User: The target is an XRE-family HTH domain transcriptional regulator from Thermoflavimicrobium dichotomicum.

Target sequence: MTVMGLKRGLLNSFRGDKMILSEEQYLRQKESLAHMTSDREKLCKELKAKGKDDGYIEQFLTYRFMMYDDVKWDVEEYERVKNGEFDKENVMLDQIGKHLIRLRIWRGLSQEELAKKVGFTLEQIQKYERFEYQGLPFSKLNEILQVLGVEKITIVPGYSDPNYGEFMNKRRFAMQEMSNTKDEMAATSEEKRQAG

Starting minibinder: GEEEKQKILEILRQKQMKVLRRIKYGLPKPRPELKKQLIRVIILYFLVAAGSDDEEEKKRRIKSLSKKLKKMSIDELKKVVEALQ

The two are predicted to dock like this:
């Protein structure tokens, strides 16, 4: 395993954090996935033939094919969206930008087709989708929703409890869990010192 | 060396967060293998951080970490990831 080849693969994994936005990108990623799958299976067979244990093989394959799980996830998510295998009506507010992209893909609209329908350039739609529509003016959101066939939205208030209490209880719970985790990590370190 | 090691660790921290987002926001059927994926990325982080090329030490460390992490819930694994950030 060369250091240079490993660096290049890991850098590509970092850049591969973005969802697939176009059919062209999808076809490229699907082909890449097929090649990685073949190579990964071949190496797995070789390591098993050499008597390596399963845990070692799993970690070795994860390191050698750092992007495999990411590319597989991205390809399969795009396929699920194209097939309408997602909740089209209910989405958390912080996921609305990604939801607009999913609706476009599901409707079978290219980025260029959407851009034409809302009066944007292709480059503008590409930029908005890359950043999940952060910074989009509300008036433009309405235009996009209309093109995507969204007639109405329903706002579900997150505070059915009329005060601050549930938010503060959730925060106290999270802070307590962090404290417990740190204590567990400290205890583990203490066990190592005693064992040594 | 050490600069390369830190770049790899940063990439693995980002992958941990990415897998957590898949668990939280994944499309409509959570994939049962996502917990296993998260555990593998966490183990790999600790192996890279240790920096040993000793195969037997790696095997022992993998077994120990796998045993501890597999017993954890997703919420507990989330706290491990947060501590590594």
């Amino acid at each position: 395993m060369t250091v240079m080849g490993l660096k290049r693969g890991l850098l590509n994994s970092f850049r591969g954090d973005k969802m697939i936005l176009s059919e062209e990108q999808y076809l490229r990623q699907k082909e890449s996935l097929a090649h990685m799958t073949s190579d990964r299976e071949k190496l797995c067979k070789e390591l098993k033939a050499k008597g390596k244990d399963d845990g070692y093989i799993e970690q070795f394959l994860t390191y050698r094919f750092m992007m495999y799980d990411d590319v597989k996830w991205d390809v399969e998510e795009y396929e699920r969206v194209k097939n309408g295998e997602f909740d089209k009506e209910n989405v958390m507010l912080d996921q609305i930008g990604k939801h607009l992209i999913r609706l476009r893909i599901w409707r079978g609209l290219s980025q260029e087709e959407l851009a034409k329908k809302v009066g944007f350039t292709l480059e503008q739609i590409q930029k908005y989708e890359r950043f999940e529509y952060q910074g989009l003016p509300f008036s433009k959101l309405n235009e996009i929703l209309q093109v995507l066939g969204v007639e109405k939205i329903t706002i579900v208030p997150g505070y059915s409890d009329p005060n601050y209490g549930e938010f503060m209880n959730k925060r106290r719970f999270a802070m307590q869990e962090m404290s417990n985790t740190k204590d567990e990590m400290a205890a583990t370190s203490e066990e190592k010192r005693q064992a040594g | 060396g050490e600069e390369e090691k830190q770049k790899i660790l940063e990439i693995l921290r980002q992958k941990q967060m990415k897998v957590l987002r898949r668990i939280k926001y994944g499309l409509p059927k959570p994939r049962p293998e996502l917990k296993k994926q998260l555990i593998r990325v966490i183990i790999l982080y600790f192996l890279v951080a240790a920096g040993s090329d000793d195969e037997e030490e790696k095997k022992r460390r993998i077994k120990s970490l796998s045993k501890k992490l597999k017993k954890m819930s997703i919420d507990e694994l989330k706290k491990v990831v947060e501590a590594l950030q």

All structures and binding effects here are computed, not measured.

Round 1 is E4H+K18Y. In binder helix 1, E4 forms a salt bridge with target K7, and K18 with target D17 and D70. Is the predicted binder better, worse or equivalent?

Model: Far worse, with no reliable pose predicted. Losing those charge pairs is a plausible cause, though neither mutation is tested alone.

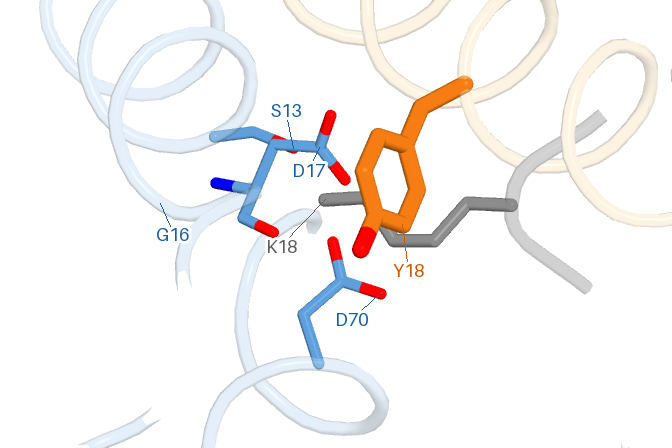
K18Y overlaid on the parent pose near target S13, G16, D17 and D70, with the old side chain gray, the new orange and target residues blue. Each close-up shows one of several predicted models, with close polar atoms joined by dashes; a bond that most other predictions lack is treated as absent in the text.

User: Round 2 is E4D+Y25F+K79I. E4 pairs with target K7, Y25 hydrogen-bonds to target D94 and touches Q95, and K79 in helix 4 has no stable partner. Does predicted binding survive intact?

Model: No, it weakens sharply. The pose shifts, with F25 meeting target Q95 and R102, and I79 reaching target R171 and A174. The shorter D4 loses its salt bridge and F25 lacks the hydroxyl for D94, which may outweigh those gains.

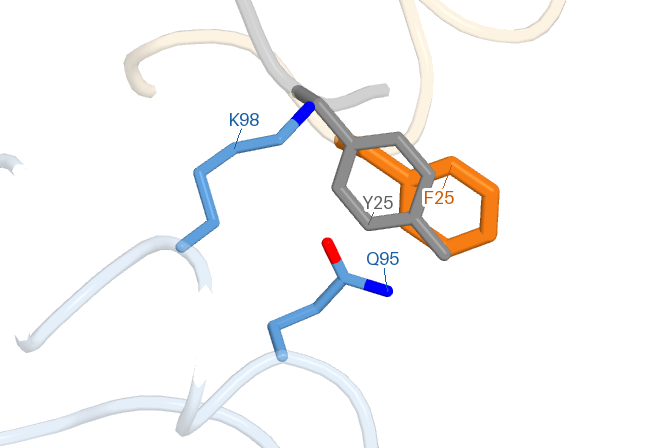
Y25F near target Q95 and K98, with the parent overlaid on the new pose.

User: Round 3 is L44M+E55R. L44 in helix 2 contacts target Q59, T62, Y63 and M66; E55 in helix 3 pairs with target K52 and touches Y56. Is it predicted to be affinity-enhancing, affinity-reducing or neutral?

Model: Strongly affinity-reducing, as modelled. In a shifted pose, M44 touches target L6, Y63 and M66, while R55 disengages, perhaps repelled by K52.

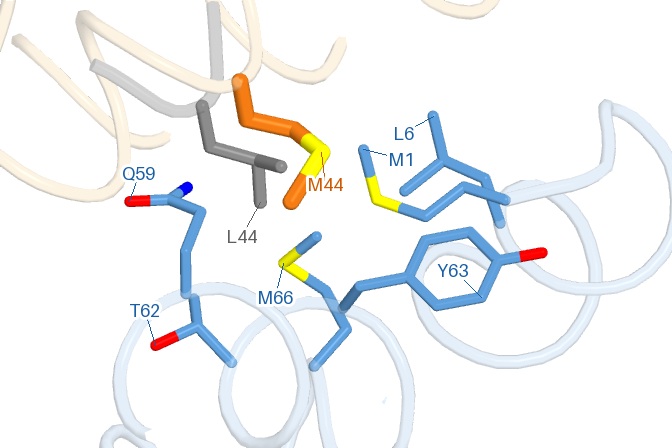
L44M among target L6, Q59, T62, Y63 and M66.

User: Round 4 is I62V+K68Y, in helix 3. I62 rests against target G55 and Q59; K68 makes no lasting contact. Better, worse or equivalent?

Model: A worse predicted binder. V62 keeps the same partners and Y68 finds none, so the contacts leave the decline unexplained.

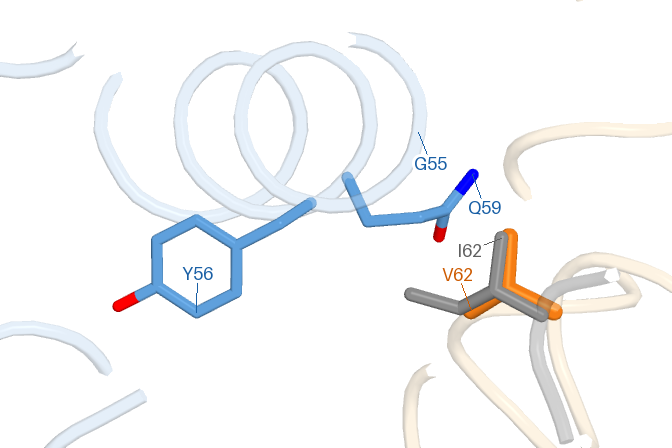
I62V beside target G55, Y56 and Q59.

User: Round 5 is K15Q+P28K+L47P. K15 bonds with target S13, M66 and D70, P28 touches target F86, and L47 touches target Q59. Does binding hold up?

Model: No, it is predicted to weaken greatly, leaving no dependable pose. Proline may disrupt helix 2, and glutamine cannot keep the D70 salt bridge.

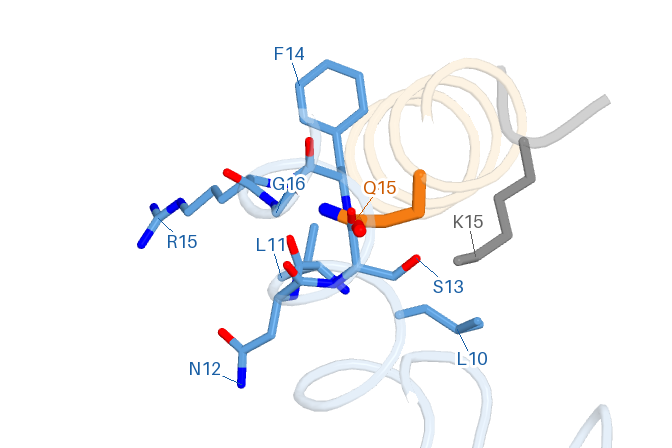
K15Q overlaid on the parent pose near target residues L10 through G16.

User: Round 6 is I42L+K59E. I42 in helix 2 has no regular partner, and K59 in helix 3 lies against target Y56. How would you classify it?

Model: About neutral in predicted affinity, so the parent sequence stays. L42 remains unengaged. E59 keeps Y56 and pairs with target K52, but binder E55 loses that pairing, suggesting an even trade.

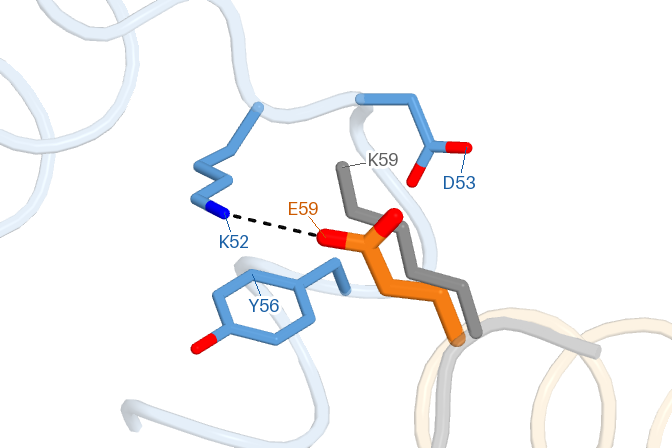
K59E near target K52, D53 and Y56.

User: Round 7 is P28F+I43S, in helix 2. P28 touches target F86, and I43 target Q59. How does it compare?

Model: A worse binder, by prediction. F28 meets target R80 instead, and S43 only grazes Q59. Binder I62 also loses Q59, so thinner packing there may contribute.

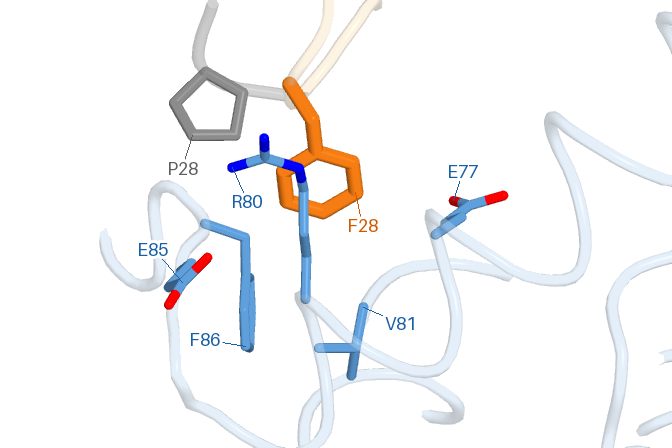
P28F near target E77, R80, V81, E85 and F86.

User: Round 8 is R22V+R31Y. R22 pairs with target D70 and lies against W73; R31 pairs with target E76, near the positive K72 and R80. Is binding preserved?

Model: No, predicted binding falls steeply, and no clear pose emerges. Neutral replacements cannot form those salt bridges, which probably matters.

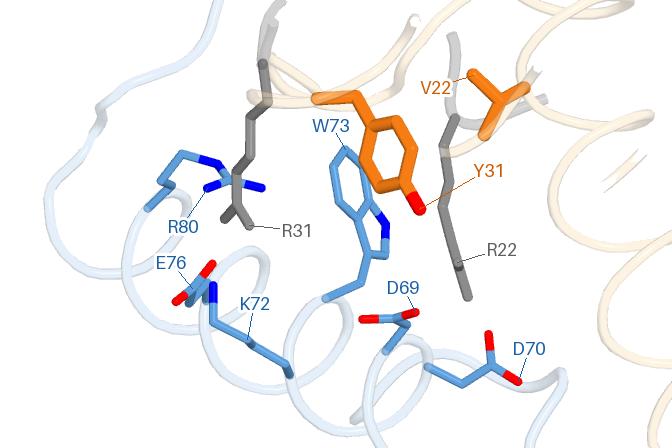
R22V+R31Y overlaid on the parent pose near target D70, K72, W73, E76 and R80.

User: Round 9 is R31A+E55H, replacing the partners of target E76 and of K52 and Y56, respectively. Enhancing, reducing or neutral?

Model: Affinity-reducing, in the prediction. Neither new residue holds a contact and the binder shifts, possibly because those charge pairs help position it.

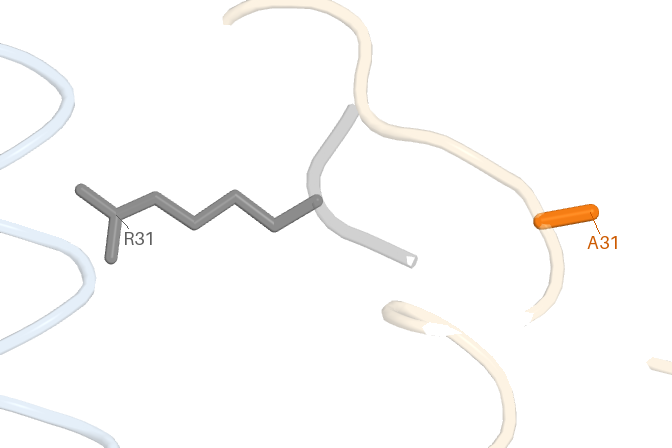
R31A, with the parent overlaid on the new pose and no target residue close enough to draw.

User: Round 10 is R22W+E55N. R22 contacts target D70 and W73, and E55 target K52 and Y56. Better, worse or equivalent?

Model: A far worse predicted binder, with uncertain placement. Lost charges are again a likely cause, and tryptophan may crowd W73.

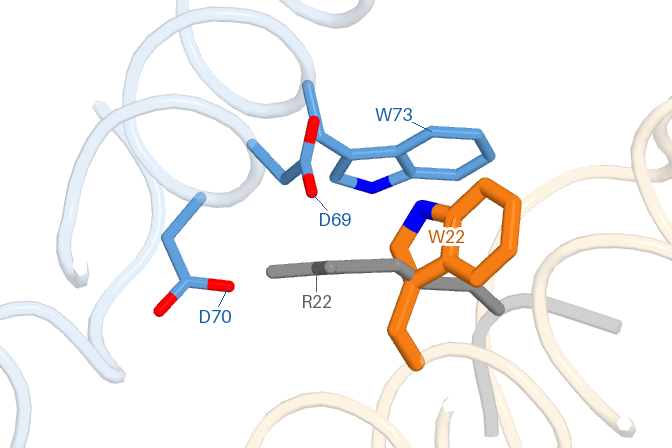
R22W overlaid on the parent pose near target D69, D70 and W73.

User: Round 11 is R21F+R31K+V48I. R21 pairs with target D17, R31 with target E76, and V48 just brushes target Y63. Does binding survive?

Model: No, modelled binding is much weaker, without a trustworthy pose. Phenylalanine seems a poor partner for acidic D17, but the conservative mutations could also contribute.

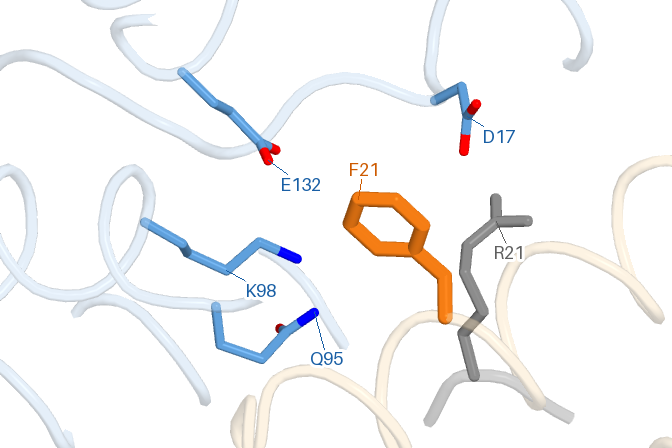
R21F overlaid on the parent pose near target D17, Q95, K98 and E132.

User: Round 12 is Q14A+R22K+K70E. Binder Q14 touches target F14, R22 engages target D70 and W73, and binder K70 in helix 3 has no consistent contact. Which class is this?

Model: Predicted affinity-enhancing, and it becomes the parent sequence. A14 still touches F14, K22 keeps D70 and W73, and E70 stays unengaged. The pose shifts, bringing binder I8 onto target Y63 and binder E10 to target L11 and R15, while some other helix 1 packing is lost. Lysine preserves the charge that valine and tryptophan remove, and the reseating may explain the gain, but no single mutation can be credited.

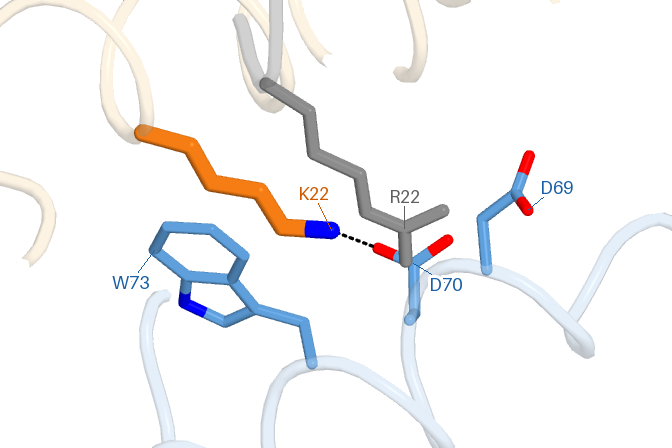
R22K beside target D69, D70 and W73.

User: Round 13 is L44Y+A49Y, in helix 2. L44 now contacts target Q59, T62 and Y63; A49 has no stable partner. How does it compare with the new parent?

Model: Far worse in predicted binding, with no convincing pose. Tyrosine may be too bulky at 44, though A49Y could share the blame.

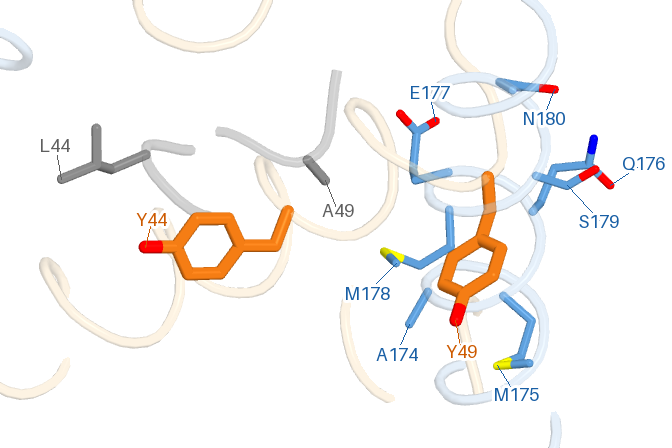
L44Y+A49Y overlaid on the parent pose, with target residues A174 through N180.

User: Round 14 is K7E+P30H. Binder K7 lies against target M4 and K7, while P30 in helix 2 makes no lasting contact. Does binding stay intact?

Model: Yes, and it is predicted to improve, so both mutations join the parent sequence. E7 forms a salt bridge with target K7, and H30 settles against target W73 and R80. Turning repulsion into attraction, adding ring packing, or both may be responsible.

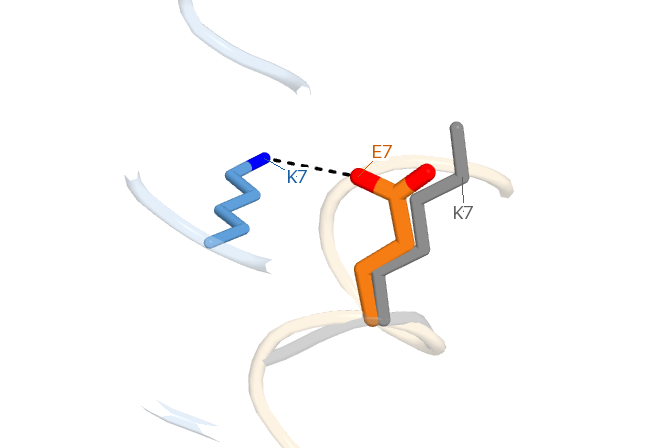
Binder K7E beside target K7, with the parent overlaid on the new pose.

User: Round 15 is K18E+L44E. K18 hydrogen-bonds to the target backbone at S13 and G16, touches F14 and pairs with D70. L44 contacts target Q59, T62 and Y63. Enhancing, reducing or neutral?

Model: Strongly affinity-reducing, as computed. E18 sits near the like-charged target D17, while E44 hydrogen-bonds to Q59 and touches Y63 but loses T62. Repulsion at 18 and a charge in leucine's packing site could both hurt.

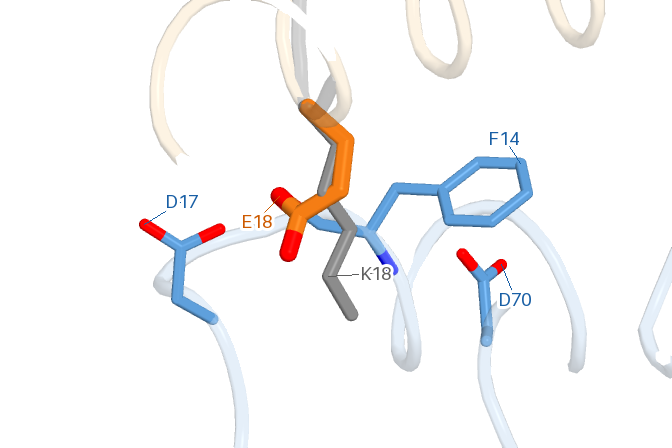
K18E near target F14, D17 and D70, with the parent overlaid on the new pose.

User: Which design is best overall?

Model: K7E+Q14A+R22K+P30H+K70E, from rounds 12 and 14, is predicted to bind far better than the start, with a confidently modelled interface.

Final sequence: GEEEKQEILEILRAKQMKVLRKIKYGLPKHRPELKKQLIRVIILYFLVAAGSDDEEEKKRRIKSLSKKLEKMSIDELKKVVEALQ

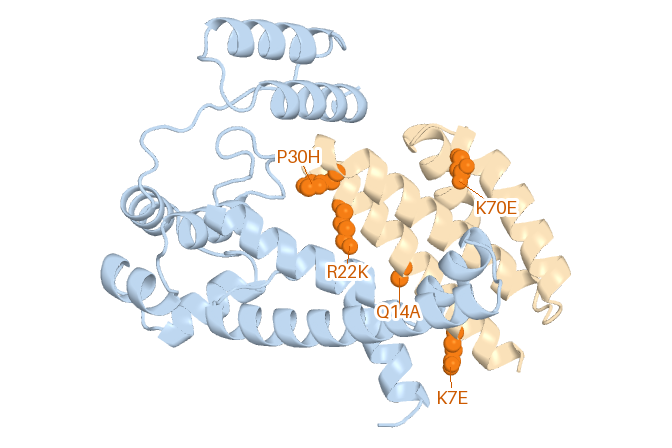
The final complex, with the target pale blue, the binder pale orange and mutated side chains as orange spheres.

User: What does this target want from a binder?

Model: The predictions favor matched charges along helix 1: acidic E7 and E10 facing target K7 and R15, then basic K15, K18, R21 and K22 facing target D17 and D70. Elsewhere, binder R40 pairs with target D69, and an acid in helix 3 suits target K52.

For packing, they favor nonpolar I8, I11 and A14 against target L10, L11, F14 and Y63, and aliphatic I43, L44, L47 and I62 around target Q59. Binder H30 and L34 cover target W73, and Y25 offers its hydroxyl to target D94.

They disfavor removing helix 1's positive charges, replacing R31, L44 or E55, and putting proline in the middle of helix 2. Every round combines mutations, so these individual preferences remain inferences.